# Substitutions in a nanobody designed against 3-hydroxyisobutyrate dehydrogenase

The starting design was a 118-residue nanobody modelled against a Rossmann-fold sequence from an Enterobacteriaceae 3-hydroxyisobutyrate dehydrogenase. It met the target with its framework as well as its binding loops (CDRs).

Target sequence: MATIAFLGLGQMGSPMANNLLQKGHSLQVFDVNTQAVDALVTQGATAAQTPAEAAASAEFIITMLPNGDIVRQVLLGEKGVCETVSSDALVIDMSDYSSLTDRCINTGITRKGINMMDAPWAERQ

Starting nanobody: EVQLVESGGGLVQPGGSLTLSCAASGSISSFKFLAWYRQAPGKKRELVAGIILRDITIYMDSVKGRFTISRDNAKNSVYLQMNSLRAEDTAVYYCAAFRGRLRGASYWGQGTLVTVSS

Residues are numbered sequentially along each chain, not by an antibody scheme. Every structure here, and every gain, loss or tie, was computed rather than measured.

In CDR1, Phe33 rested on target Met117 and Ala119. CDR2 residues Ile52, Leu53, Ile56 and Ile58 covered a hydrophobic target surface that included Met16, Phe60, Ile92 and Met94. From CDR3, Arg101 hydrogen-bonded to target Asn106 and Thr110 and paired backbones with Met116. The framework lay along target Pro120 to Glu123.

Each design was built from and compared with the best so far, called the reference, which was initially this nanobody.

## 1. Phe33→Lys and Ile56→Thr

Together, Phe33→Lys and Ile56→Thr were predicted to impair binding. No reliable pose emerged. Both made a hydrophobic contact residue more polar, Phe33 beside target Met117 and Ile56 beside target His25 and Phe60, so either could have been responsible.

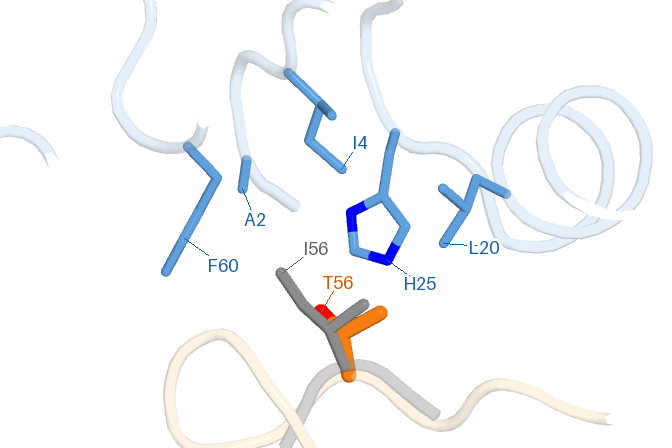
Ile56→Thr laid onto the earlier pose, with the old side chain gray, the new one orange, and target residues including Leu20, His25 and Phe60 blue. Throughout, dashed lines are the polar contacts of just the one model drawn; the text follows the consensus of the predictions, so the two can differ.

## 2. Gly100→Leu

With Gly100→Leu in CDR3, computed binding went up. Glycine had only grazed target Met116 and Met117, whereas leucine packed against Asn115. Binder Arg101 also gained hydrogen bonds to target Ser99, although some contacts elsewhere disappeared, including the salt bridge from binder Lys44 to target Asp96. Leucine probably filled unused space and may have steadied the loop. This design became the reference.

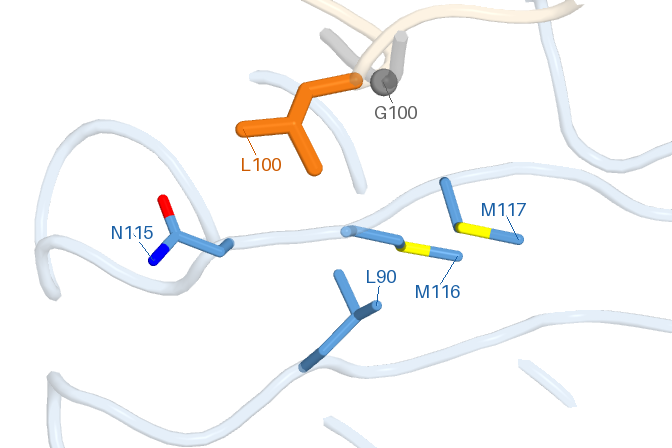
Gly100→Leu with target Leu90, Asn115, Met116 and Met117.

## 3. Lys32→Leu and Arg101→Thr

Combining Lys32→Leu with Arg101→Thr gave a far poorer predicted binder, which could not be placed with confidence. Lys32 had made little contact, but Arg101 had hydrogen-bonded to target Ser99 and Asn106 and formed a salt bridge with Asp118. Threonine lacks arginine's reach and charge, making it the likelier cause, though it was not tested alone.

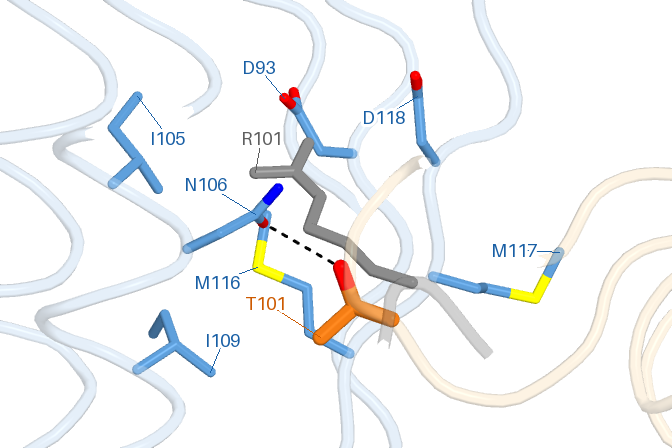
Arg101→Thr with target residues including Asn106, Met116 and Asp118.

## 4. Ile58→Val and Arg101→Leu

The design carrying Ile58→Val and Arg101→Leu ranked far worse. Its pose was uncertain. Valine shortened a side chain that had touched target Met94, and leucine could supply none of arginine's side-chain hydrogen bonds. Suspicion again fell on the loss of Arg101, without excluding the other substitution.

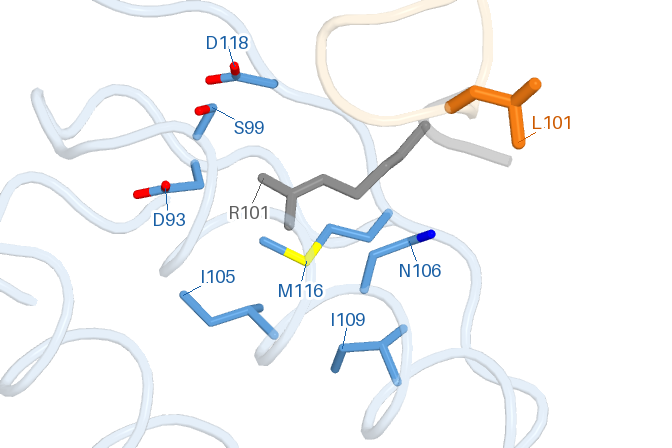
Arg101→Leu with target residues including Ser99, Asn106 and Asp118.

## 5. Phe33→Tyr

Phe33→Tyr left predicted affinity about the same. Tyrosine kept the packing against target Met117 and Ala119, and framework Arg45 gained a salt bridge to target Glu123. The aromatic ring apparently did the work, with little benefit from the hydroxyl. The reference kept phenylalanine.

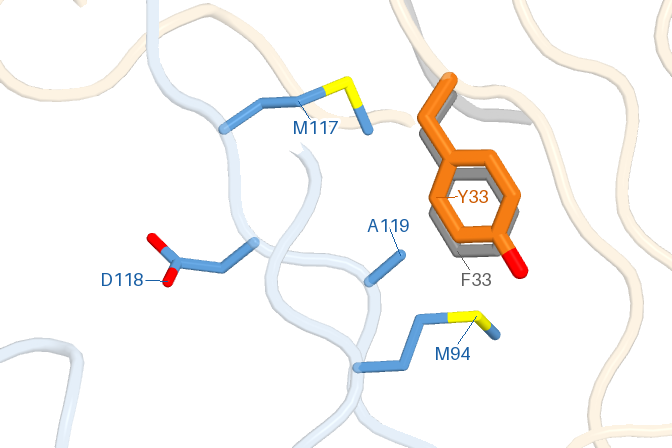
Phe33→Tyr with target Met94, Met117, Asp118 and Ala119.

## 6. Arg99→Asp

Computed binding went down sharply with Arg99→Asp in CDR3. Arginine had scarcely reached target Met117, and the variant had no dependable pose, so contacts did not explain the loss. Reversing the charge may have disturbed the loop or brought repulsion from acidic target residues.

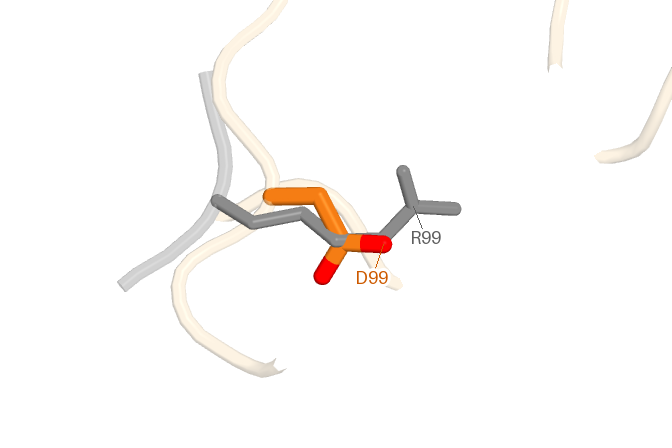
Arg99→Asp laid onto the earlier pose, with no target residue close enough to draw.

## 7. Leu102→Asp

Leu102→Asp made essentially no difference to predicted binding. Both side chains stayed at the fringe of the interface, and changes elsewhere may have cancelled out: binder Lys44 regained its salt bridge, while Arg101 lost its hydrogen bond to the backbone of target Ser99. Aspartate was thus tolerated here, unlike at binder position 99, but was not carried forward.

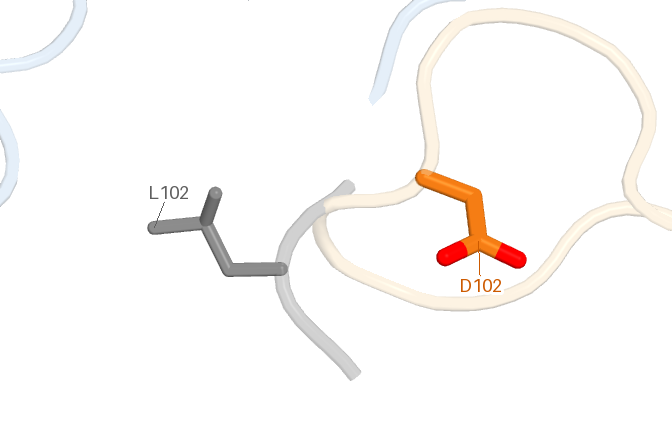
Leu102→Asp, with the old binder laid onto the new pose and no target residue near enough to draw.

## 8. Phe98→Glu and Leu102→Arg

Predicted affinity was far lower with Phe98→Glu and Leu102→Arg. Phe98 had lain against target Pro120, whereas glutamate sat beside the negatively charged Asp118. Binder Arg102 made only glancing contact, and Arg101 lost its hold on target Ser99 and Leu100 while gaining contacts with Tyr97 and Asp118. Repulsion between the acids was a plausible cause, although the pairing left it unproven.

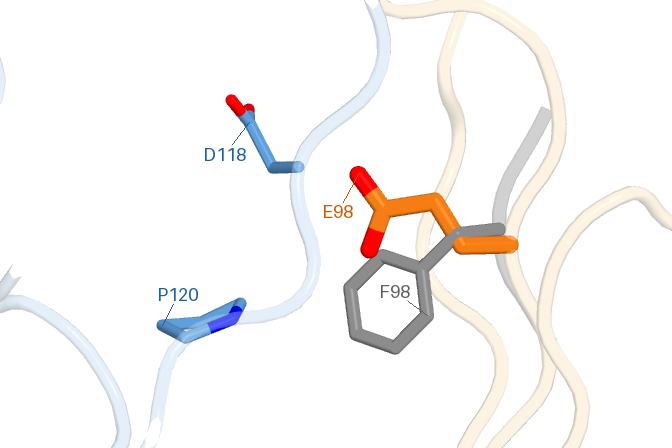
Phe98→Glu with target Asp118 and Pro120.

## 9. Phe33→Ile and Arg99→Gln

Phe33→Ile with Arg99→Gln was predicted to impair binding severely. No convincing complex was obtained. Branched isoleucine may have fitted target Met117 and Ala119 less well than a flat ring, while glutamine removed the positive charge at binder position 99. Their effects could not be separated.

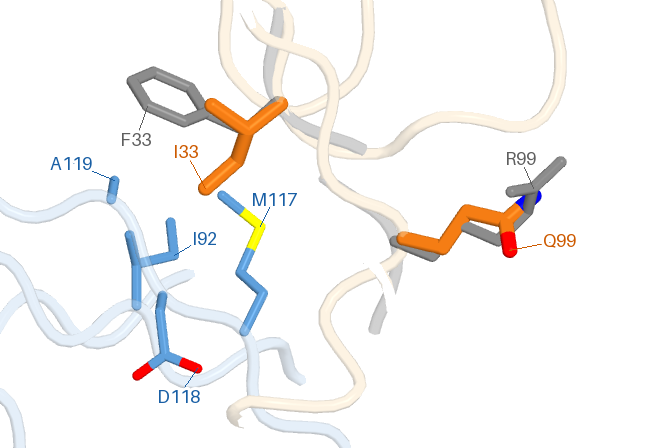
Phe33→Ile and Arg99→Gln laid onto the earlier pose, with target Ile92, Met117, Asp118 and Ala119.

## 10. Tyr59→Phe and Phe98→Met

Tyr59→Phe and Phe98→Met produced a better predicted binder. In CDR2, Phe59 packed against target Lys23, which tyrosine had only brushed. Met98 exchanged the ring's packing on target Pro120 for light contact with Met117, Asp118 and Pro120. Losing the hydroxyl may have suited lysine's hydrocarbon stem, but these modest changes did not reveal which substitution helped. Both entered the reference, joining binder Leu100.

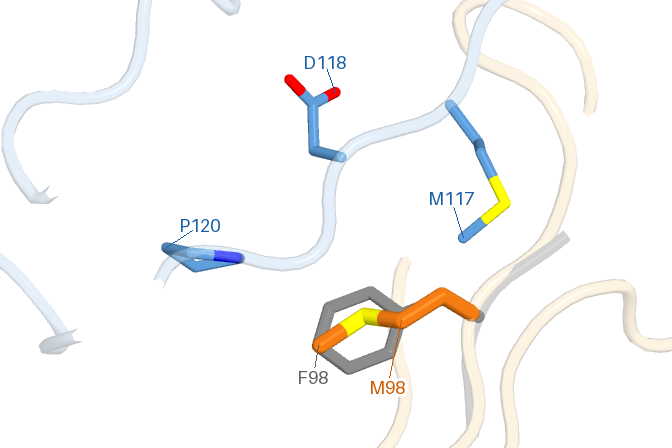
Phe98→Met with target Met117, Asp118 and Pro120.

## 11. Phe33→Ile and Arg99→Glu

With Phe33→Ile and Arg99→Glu, the design ranked far worse. It lacked a trustworthy pose. As in design 9, the ring against target Met117 and Ala119 was removed along with binder Arg99. The acidic replacement echoed design 6, so isoleucine could not be singled out.

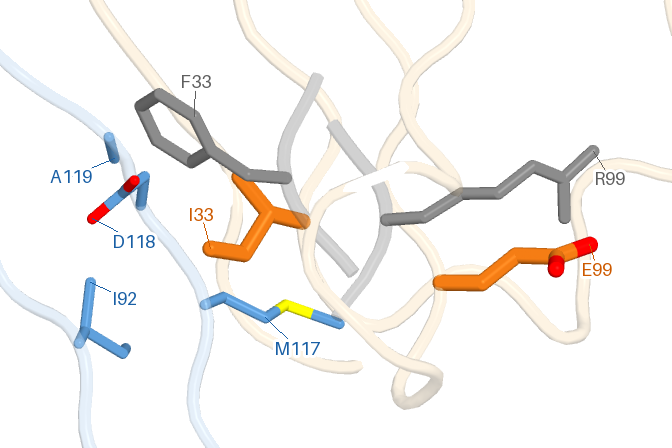
Phe33→Ile and Arg99→Glu with target Ile92, Met117, Asp118 and Ala119.

## 12. Arg103→Ser

Computed binding held roughly steady after Arg103→Ser, and the reference was unchanged. Neither residue made lasting contact with the target. Removing a positive charge from CDR3 was therefore not always costly, which suggested that an arginine's location mattered more than the loop's total charge.

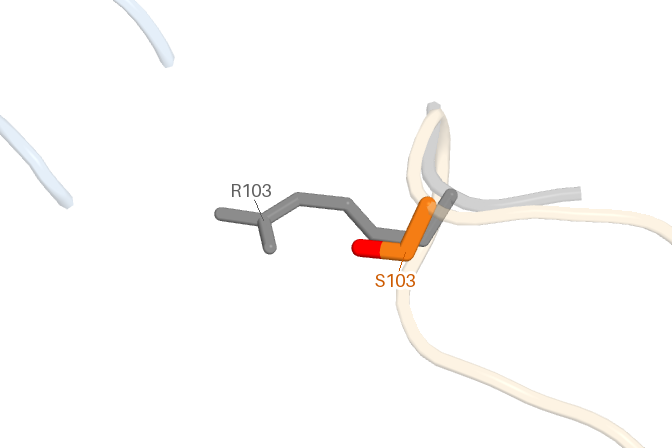
Arg103→Ser, with no target residue close enough to show.

## 13. Leu53→Phe and Leu100→Ala

Leu53→Phe and Leu100→Ala lowered predicted affinity. Phe53 still touched target Phe60 but lost Leu90. Ala100 no longer packed against target Asn115, and neighbouring Arg101 traded its hydrogen bonds to target Ser99 for others. Alanine seemed to undo the gains of design 2, although the bulkier Phe53 may also have contributed.

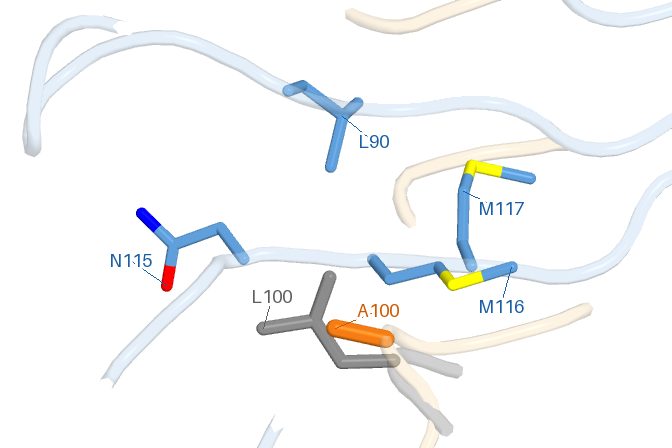
Leu100→Ala with target Leu90, Asn115, Met116 and Met117.

## 14. Ile58→Leu and Leu102→Arg

Ile58→Leu and Leu102→Arg were together predicted to improve binding. Where isoleucine had packed against target Met94, leucine also reached Met16 and Leu20, perhaps because its more distant branch point suited that hydrophobic patch. Arg102 replaced packing on target Asn106 with a hydrogen bond to Asn115, and binder Leu100 gained contact with target Met116. Either substitution could have helped, and both passed into the reference.

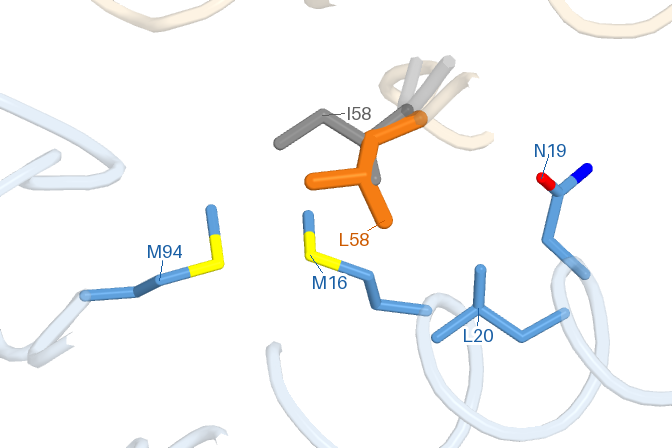
Ile58→Leu with target Met16, Asn19, Leu20 and Met94.

## 15. Leu100→Val

Leu100→Val made the nanobody a poorer predicted binder. Valine retained contact with target Asn115 but not Met116, and binder Arg101 lost its packing against target Asp118. Hydrophobic character alone appeared insufficient without leucine's length.

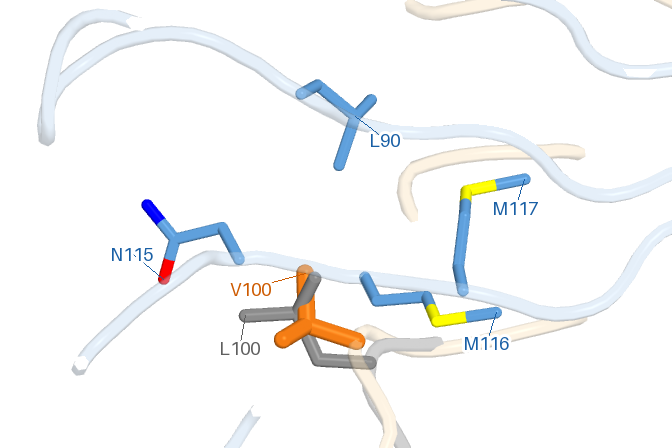
Leu100→Val with target Leu90, Asn115, Met116 and Met117.

## 16. Leu100→Lys

After Leu100→Lys, predicted affinity was much lower. Lysine packed against target Asn115 and hydrogen-bonded to it, but lost Met116. Meanwhile, binder Arg102 lost its own hydrogen bond to Asn115, and framework Arg45 lost its salt bridge to target Glu123. The new bond probably could not repay these losses and the cost of putting a charge in a packing position.

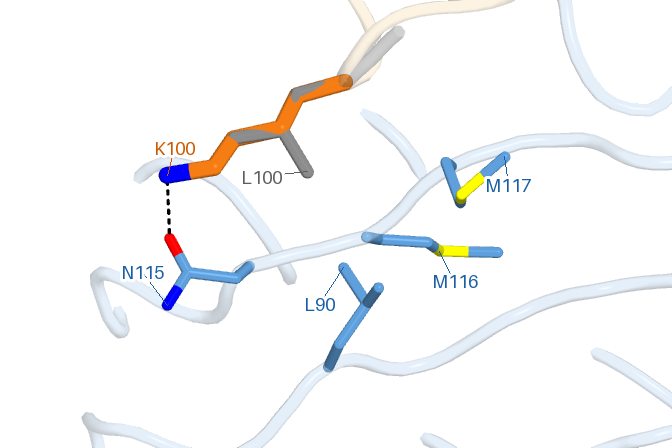
Leu100→Lys with target Leu90, Asn115, Met116 and Met117.

## The final design and what the target favored

Design 14 was the best overall and a far better predicted binder than the start, with a confidently modelled interface. It carried Ile58→Leu, Tyr59→Phe, Phe98→Met, Gly100→Leu and Leu102→Arg.

Final nanobody: EVQLVESGGGLVQPGGSLTLSCAASGSISSFKFLAWYRQAPGKKRELVAGIILRDITLFMDSVKGRFTISRDNAKNSVYLQMNSLRAEDTAVYYCAAMRLRRRGASYWGQGTLVTVSS

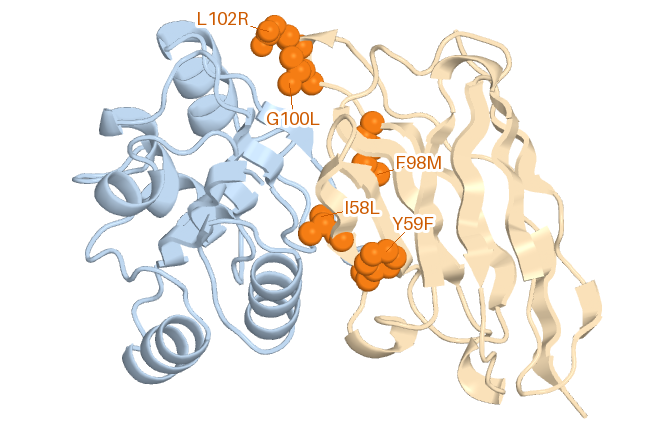
The final complex, with the target pale blue, the binder pale orange and the side chains that differ from the start as orange spheres.

The predictions favored a binder that gripped the target stretch from Asn115 to Ala119. The clearest preference was for leucine at binder position 100, which outranked glycine, valine and lysine in single substitutions. Beside it, Arg101 appeared to be the polar anchor, reaching target Ser99, Asn106 and Asp118. An aromatic ring at binder position 33, either phenylalanine or tyrosine, covered target Met117 and Ala119.

Around this core, aliphatic CDR2 residues 52, 53, 56 and 58 covered the hydrophobic surface around target Phe60 and Met94, while framework Tyr37, Arg45 and Leu47 hydrogen-bonded to the target backbone. Binder Leu58 with Arg102, and Phe59 with Met98, were favored as pairs. Binder positions 102 and 103 tolerated some change.

The predictions argued against a shorter residue or lysine at binder position 100, and against aspartate in place of Arg99, despite that arginine's slight contact. Less directly, paired substitutions warned against replacing Arg101, removing the ring at position 33, or placing an acid at position 98 beside target Asp118.